Student: What is the target?

Tutor: It is large ribosomal subunit protein uL23 from Thermoprotei, or possibly one domain of it. The site combines two helical stretches with neighbouring loop residues and the end of the chain.

Student: The target sequence is: MSVIRRFVLTEKALMLAEKENKITIIVDRSATKGVIKEQVEKLYGVKVEKVNTLITSRGEKKAIVKLAKENNAFDLLSRLGLL

The starting binder, a nanobody, is: QVQLVESGGGLVQAGGSLRLSCAASGFTSSNYILHWYRQAPGKEREWVAAIIISSDSTHYADSVKGRFTISRDNAKNTVYLQMNSLKPEDTAVYYCNVLLFYNGRPAEKYWGQGTQVTVSS

Predicted structure:
């Protein structure tokens, strides 16, 4: 079962994708960085360099996932039809 | 009412060039992303290229890098797709798509009706 609930596609999230090669997702509160990395890699066919998580003011777990340089975050979001 | 109108499609021989246009109207925001997609018969719609209007940053699918270039005329609210070195596999209906942002959040997507590009060998 996937821990990924949805993508965050705000202007700030898109700036991170373009400028820092990062995607922003909302995940289950219980999801660990290791599980998030594995699922992003498996589901989207990319390599993940780093995962940072935080809890938002609304109580959701947000993950900021940096992709390896051979992958492009903006292009991934576009290929997935999210943009 | 938002409208996207593609034009510039046609029949061209392999190795040739075409320039597609996407004229956008019916909205006042300058904060949007414009994508080009294409769909060949019997295939799923495929992302081709994008421009982020606020930064003029452009992005391309690997299959078209080096051959296609996106540009715009902000005064006319028109985005162009210059397609060079065309191949038969570029044959498809080409669509433009706009994702508008409101208060920093994605709001609505709009699709044009498409323009046919046919590349003969």

How should I read the results?

Tutor: The structures, and every verdict on whether binding rises, falls or holds, are computed rather than measured. Numbering runs sequentially along each chain, with no antibody scheme. Mutations are always in the binder, and each variant is compared with the reference, the best design so far.

Student: What happens with phenylalanine in place of His59 and tryptophan in place of Pro106?

Tutor: The predicted loss is large, and the complex cannot be modelled reliably. His59 in CDR2 hydrogen-bonds to the target's Glu18 and Asp75, which phenylalanine cannot do. Tryptophan may also crowd the target's Leu9, where Pro106 of CDR3 rests. Either could be responsible.

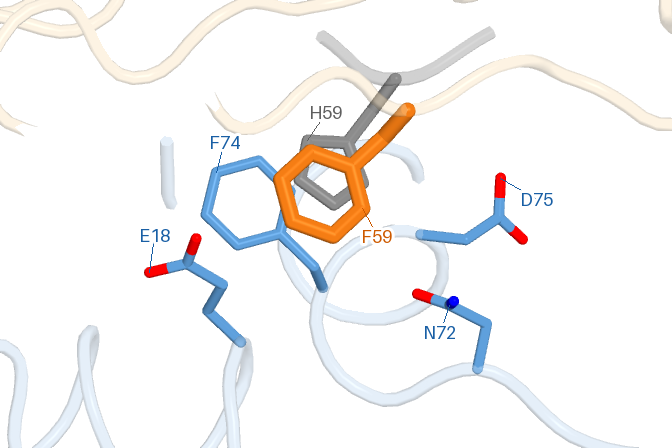
Phenylalanine in place of His59 near target Glu18, Asn72, Phe74 and Asp75, with the old side chain gray, the new one orange and target residues blue. These views use one predicted model apiece and draw its polar contacts as dashes; the text goes by what most predictions agree on, which may be fewer bonds.

Student: And valine in place of Ile33, in CDR1?

Tutor: Predicted binding is about the same. The shorter side chain keeps the target's Leu14 but no longer reaches its Phe74. Elsewhere, lost hydrogen bonds may be offset by new packing. The starting design remains the reference.

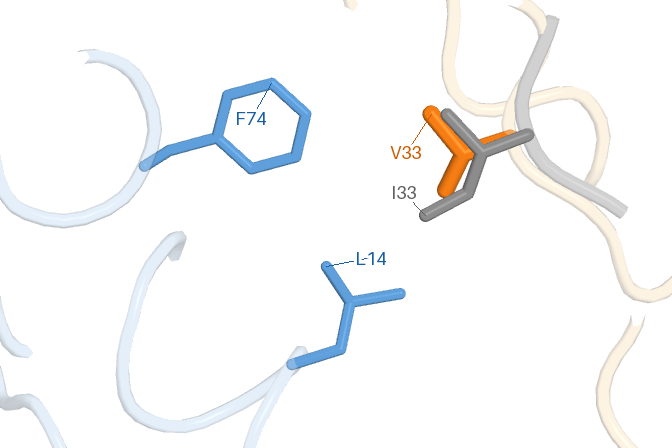
Valine in place of Ile33, with target Leu14 and Phe74.

Student: What about valine in place of Ile52, with glutamate in place of Arg105?

Tutor: This variant outperforms in silico and becomes the reference. Val52 in CDR2 lies against the target's Phe74 as isoleucine does, while CDR3 position 105 only grazes the target's Thr10 either way. The contacts explain neither the gain nor which mutation supplies it.

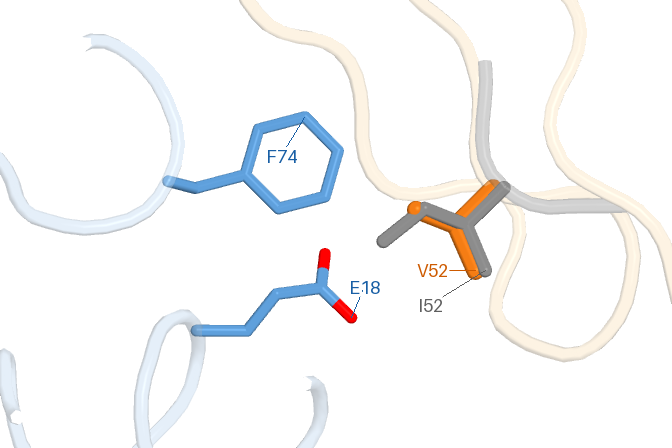
Valine in place of Ile52, with target Glu18 and Phe74.

Student: Asparagine in place of Ser30, and isoleucine in place of Pro106?

Tutor: That is expected to reduce affinity. Position 30 in CDR1 makes no lasting contact. Ile106 still meets the target's Leu9, but the binder's Lys109 loses its packing and hydrogen bond with target Leu83, so replacing proline may shift CDR3.

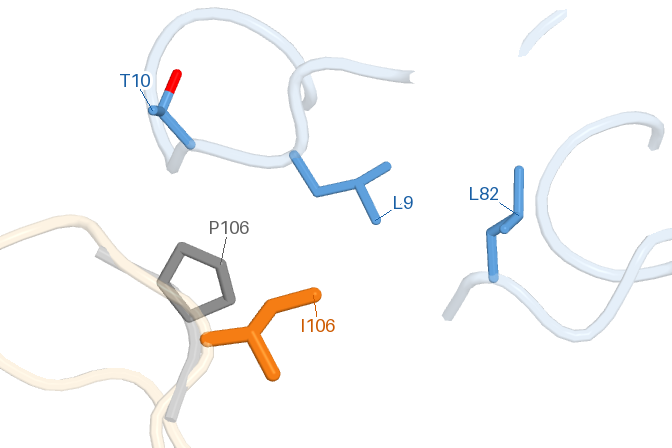
Isoleucine in place of Pro106, with target Leu9, Thr10 and Leu82.

Student: What does arginine do in place of Ser57?

Tutor: It leaves predicted affinity essentially unchanged, so the reference stays. This CDR2 position trades a hydrogen bond to the target's Glu18 for packing against the same residue.

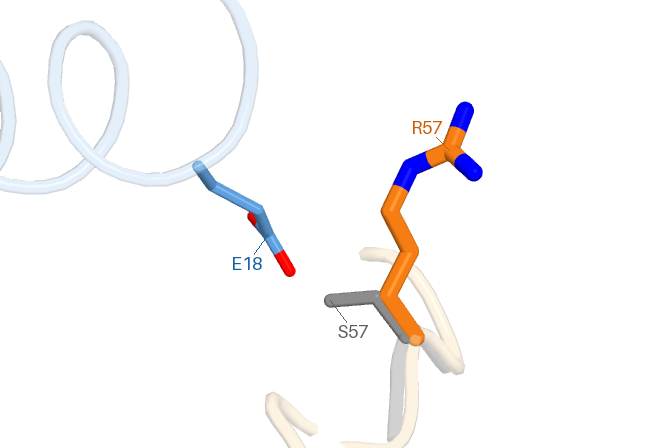
Arginine in place of Ser57, with target Glu18.

Student: And lysine in place of Ala50, with aspartate in place of Glu105?

Tutor: The pair is predicted to bind far worse, with no dependable model of the complex. Ala50 in CDR2 sits against the target's Phe74, where a long, charged side chain probably lacks room. The change at 105 looks milder, but is not tested alone.

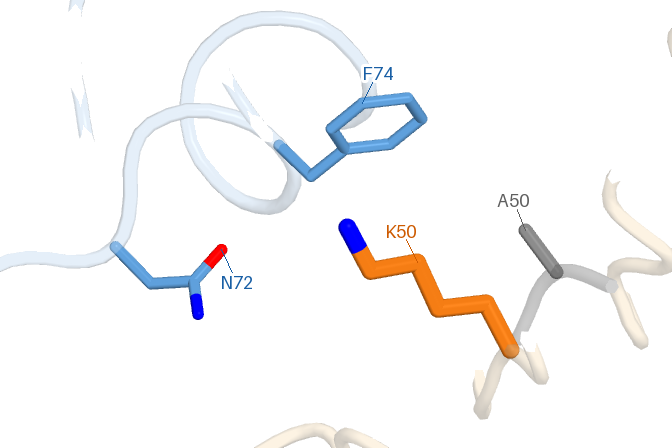
Lysine in place of Ala50, with target Asn72 and Phe74.

Student: Threonine in place of Ser55?

Tutor: There is no real predicted change. Either side chain at this CDR2 position just brushes the target's Glu18, so the extra methyl group has little to act on.

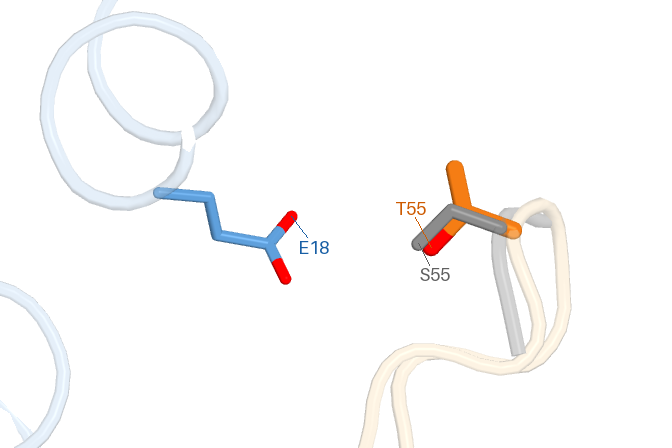
Threonine in place of Ser55, with target Glu18.

Student: What if asparagine in place of Ser30 is combined with arginine in place of Ser57?

Tutor: The variant is level with the reference in silico. Asn30 stays clear of the target. Arg57 leans on the target's Glu18 but also nears its Lys19, a like charge. Asn30 appears harmless here, which points to Ile106 in the earlier loss.

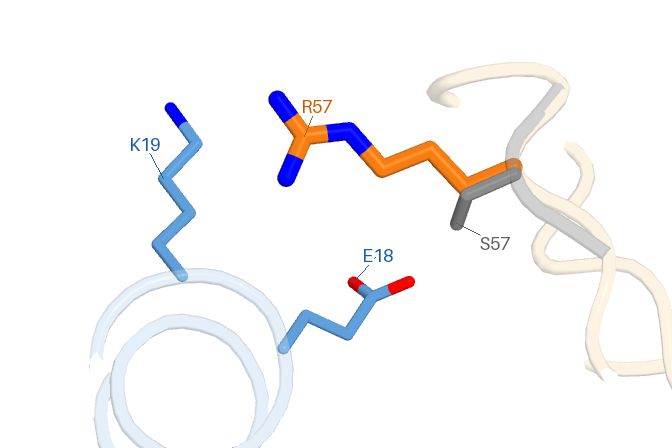
Arginine in place of Ser57, with target Glu18 and Lys19.

Student: How about lysine in place of both Asn31 and Val52?

Tutor: Affinity is expected to stay about the same. Lys31 in CDR1 turns a hydrogen bond with the target's Glu11 into a salt bridge, and Lys52 forms another with its Glu18. However, binder positions 50 and 52 both lose the target's Phe74. Exposed salt bridges often add little, and lost packing may cancel what these offer.

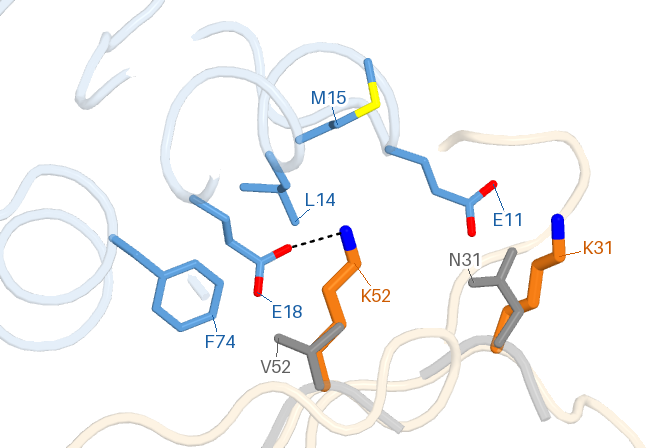
Lysines in place of Val52 and Asn31, with target Glu11, Leu14, Met15, Glu18 and Phe74.

Student: Arginine in place of Ser57, this time with valine in place of Leu99?

Tutor: The prediction is again a tie, and the reference holds. Arg57 forms a salt bridge with the target's Glu18, though still close to its Lys19. Val99 in CDR3 keeps contact with target Leu83, while the binder's Lys109 stops packing there.

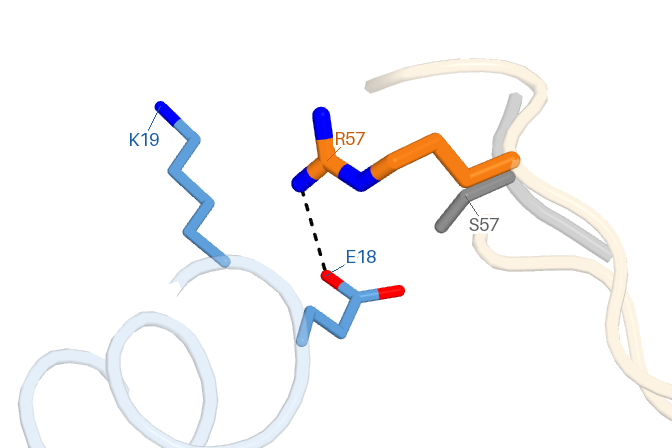
Arginine in place of Ser57, with target Glu18 and Lys19.

Student: And tyrosine in place of Ile33?

Tutor: It is expected to enhance affinity, and this variant is the new reference. Tyrosine keeps the target's Leu14 and Phe74, extends to its Leu83 and Glu18, and hydrogen-bonds to that glutamate. The binder's His35 also gains contact with target Phe74 and a hydrogen bond to Ser78. Binder Ser57 and His59 give up their bonds to Glu18, and Gly104 its backbone bond to target Glu11. A ring that spans the hydrophobic patch and has a polar tip seems worth that exchange.

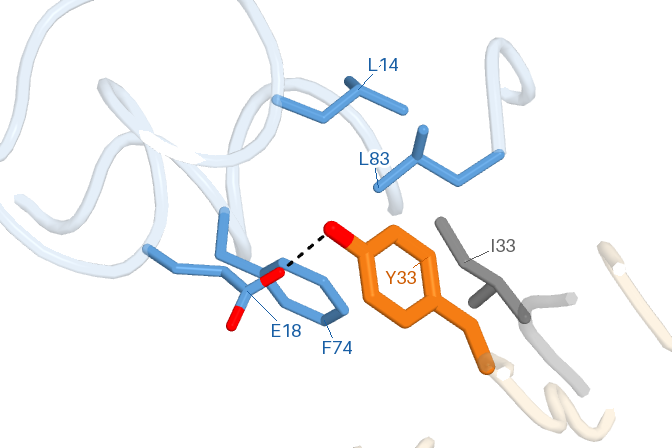
Tyrosine in place of Ile33, with target Leu14, Glu18, Phe74 and Leu83.

Student: What about aspartate in place of Val52, with valine in place of Asn103?

Tutor: They underperform badly in silico, and no trustworthy pose emerges. Val52 now touches the target's Glu18 and Phe74. Aspartate there would face a like charge, which could explain why it fares differently from lysine. Asn103 in CDR3 only skims the target's Glu11, but its replacement may contribute.

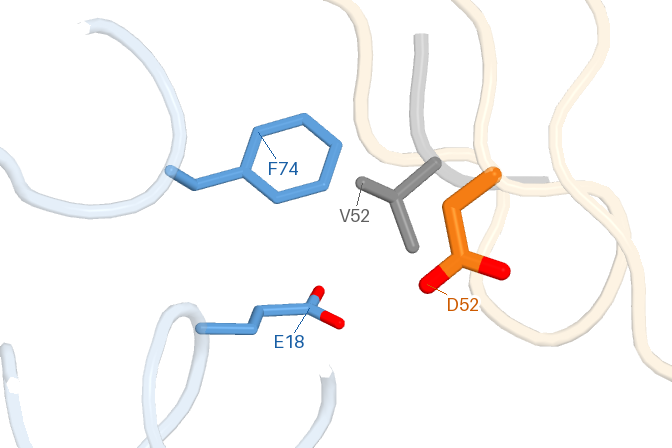
Aspartate in place of Val52, with target Glu18 and Phe74.

Student: Aspartate in place of Gly104?

Tutor: That gives a predicted loss. The faint contact of this CDR3 position moves from the target's Glu11 to its Thr10, and the binder's Ala107 gains a backbone hydrogen bond to target Leu9. The contacts don't explain the loss, though the loop may need glycine's flexibility.

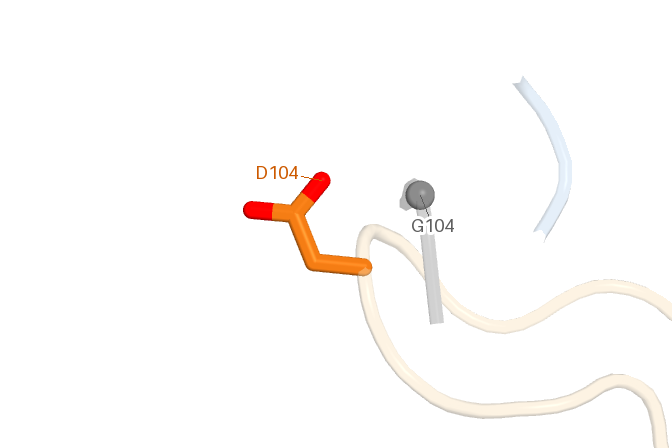
Aspartate in place of Gly104, with the old binder laid onto the new pose and no target residue near enough to draw.

Student: And leucine in place of Thr58, with alanine in place of Pro106?

Tutor: This variant is predicted to bind better and takes over as the reference. Position 58 in CDR2 has no persistent target contact before or after, and Ala106 gives up proline's light touch on target Leu9. The binder's His59 gains packing against target Asp75. The effect may be indirect, through loop shape, and cannot be assigned to either mutation.

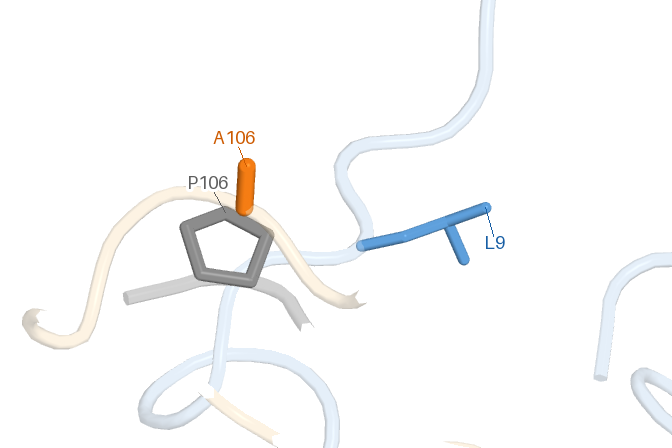
Alanine in place of Pro106, with target Leu9.

Student: Phenylalanine in place of His59, now with leucine in place of Glu105?

Tutor: Expected affinity falls sharply. Phe59 touches the target's Asn72 and Phe74 but loses the hydrogen bond to its Asp75. The binder's Tyr33 also lets go of target Glu18 and Leu83, although binder Ser55 and Ser57 now bond to Glu18. Leu105 remains marginal to the interface, so losing histidine is the likelier cause.

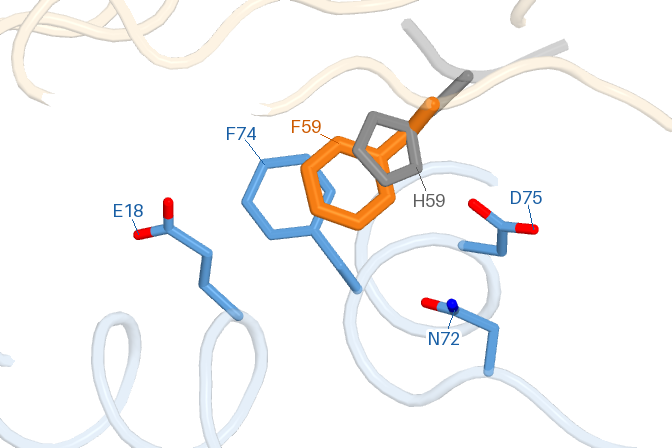
Phenylalanine in place of His59, with target Glu18, Asn72, Phe74 and Asp75.

Student: What about arginine in place of Leu99 and lysine in place of Gly104?

Tutor: The result is a large predicted loss. Arg99 keeps the target's Leu83, reaches its Leu14 and bonds to the backbone of its Leu82, but brings charge among leucines. Lys104 lacks the backbone hydrogen bond to target Glu11 that glycine makes in this reference. Both changes could hurt.

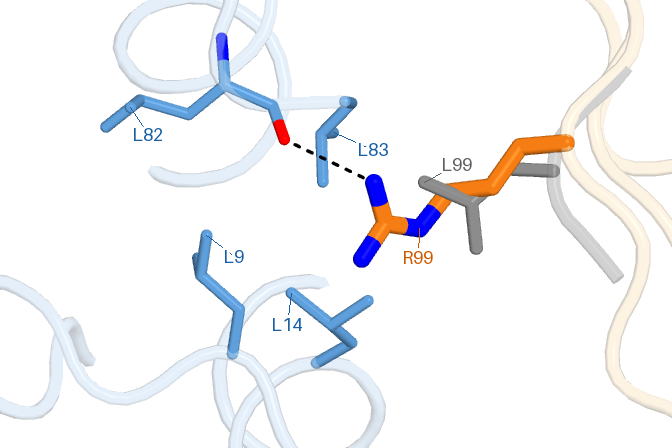
Arginine in place of Leu99, with target Leu9, Leu14, Leu82 and Leu83.

Student: Isoleucine in place of Tyr33, with leucine in place of Ala106?

Tutor: This is predicted to bind much worse. Ile33 holds only the target's Phe74, giving up its Leu14, Glu18 and Leu83. Binder Ser57 and His59 bond to Glu18 again, and Leu106 reaches target Leu9, evidently without compensating. That fits tyrosine's earlier benefit, though Leu106 may share the blame.

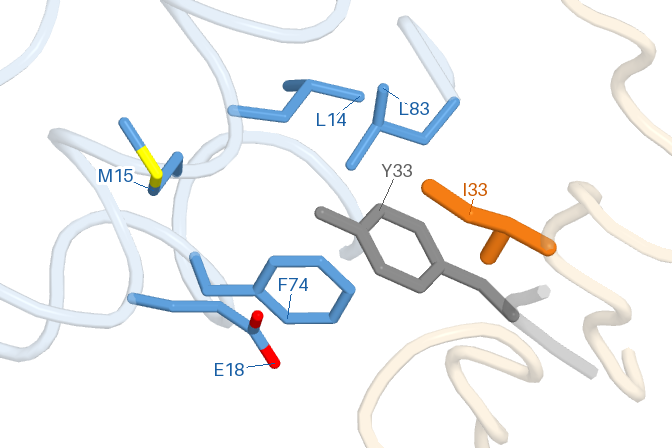
Isoleucine in place of Tyr33, with target Leu14, Met15, Glu18, Phe74 and Leu83.

Student: And proline in place of Ala50, with valine in place of Leu99?

Tutor: The variant underperforms heavily in silico. Pro50 loses the target's Phe74, Val99 scarcely reaches its Leu83, and the binder's Tyr33 loses target Glu18 and Leu83. Val99 is tolerated in an earlier background, so I suspect proline distorts its strand, but the pairing leaves that open.

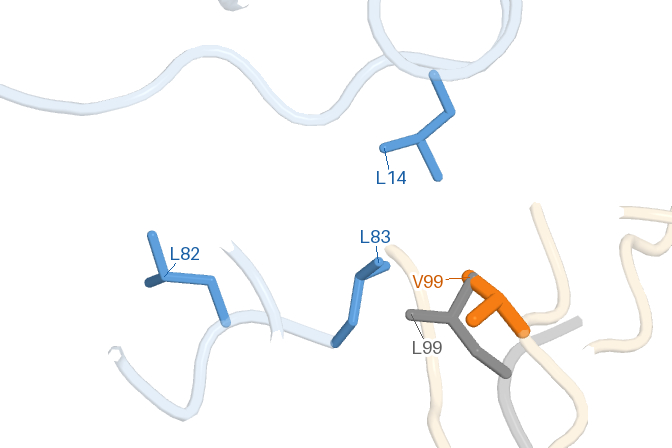
Valine in place of Leu99, with target Leu14, Leu82 and Leu83.

Student: Tyrosine in place of Ala50, and methionine in place of His59?

Tutor: A steep predicted loss follows, with no credible bound arrangement. Tyrosine probably overfills the space beside the target's Phe74, and methionine cannot reproduce histidine's hydrogen bond to its Asp75.

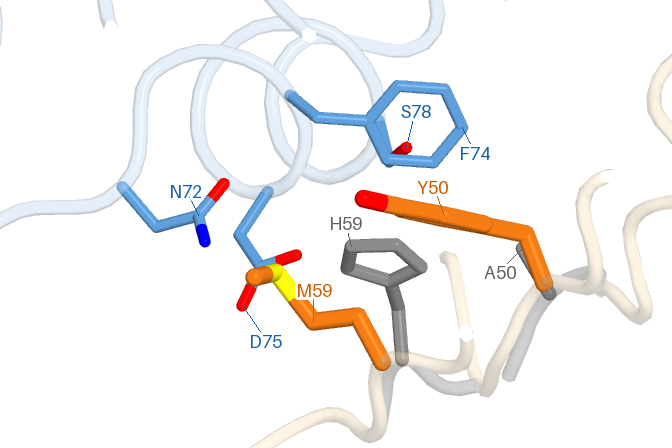
Methionine in place of His59 and tyrosine in place of Ala50, laid onto the earlier design's pose, with target Asn72, Phe74, Asp75 and Ser78.

Student: Which design comes out best overall?

Tutor: The one carrying Tyr33, Val52, Leu58, Glu105 and Ala106. It is predicted to bind far better than the start, with a confidently modelled interface. Its sequence is: QVQLVESGGGLVQAGGSLRLSCAASGFTSSNYYLHWYRQAPGKEREWVAAIVISSDSLHYADSVKGRFTISRDNAKNTVYLQMNSLKPEDTAVYYCNVLLFYNGEAAEKYWGQGTQVTVSS

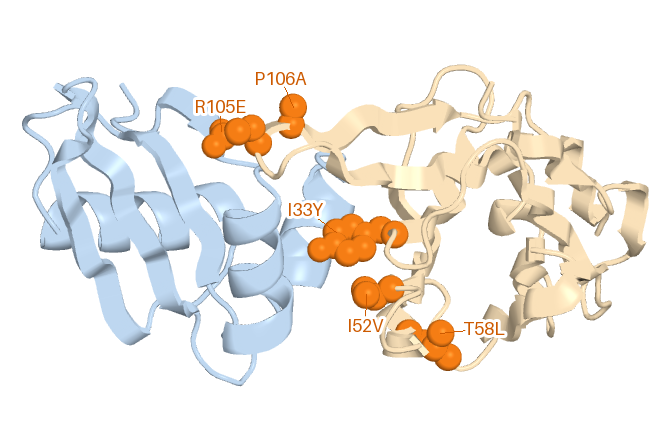
The final complex, with the target pale blue, the binder pale orange and side chains that differ from the start as orange spheres.

Student: So what does this target want from a binder?

Tutor: The predictions favor covering its hydrophobic Leu14, Phe74 and Leu83 while hydrogen-bonding to the polar residues around them. Tyrosine at binder position 33 does both, and is the only gain traced to a single mutation. Around the target's Phe74, they favor small alanine at 50, compact valine at 52 and histidine at 59, which also bonds to target Asp75. In CDR3 they favor hydrophobic leucine at 99, glycine at 104 for a backbone bond to target Glu11, and a small residue at 106.

Other binder residues, never varied, complete the modelled interface. His35 bonds to target Ser78, framework Trp47 lies along target Asp75, Ser78 and Arg79, and Phe101 covers target Glu11 and Leu14. Framework Tyr37 and Lys109 bond to the backbone at the target's chain end.

The predictions argue against replacing Gly104 with a charged residue. They also disfavor bulk or proline at 50, an acid at 52, nonpolar replacements for His59, charge at 99 and large side chains at 106, though that evidence comes from paired mutations. Extra salt bridges to the target's Glu11 and Glu18 bring no predicted gain.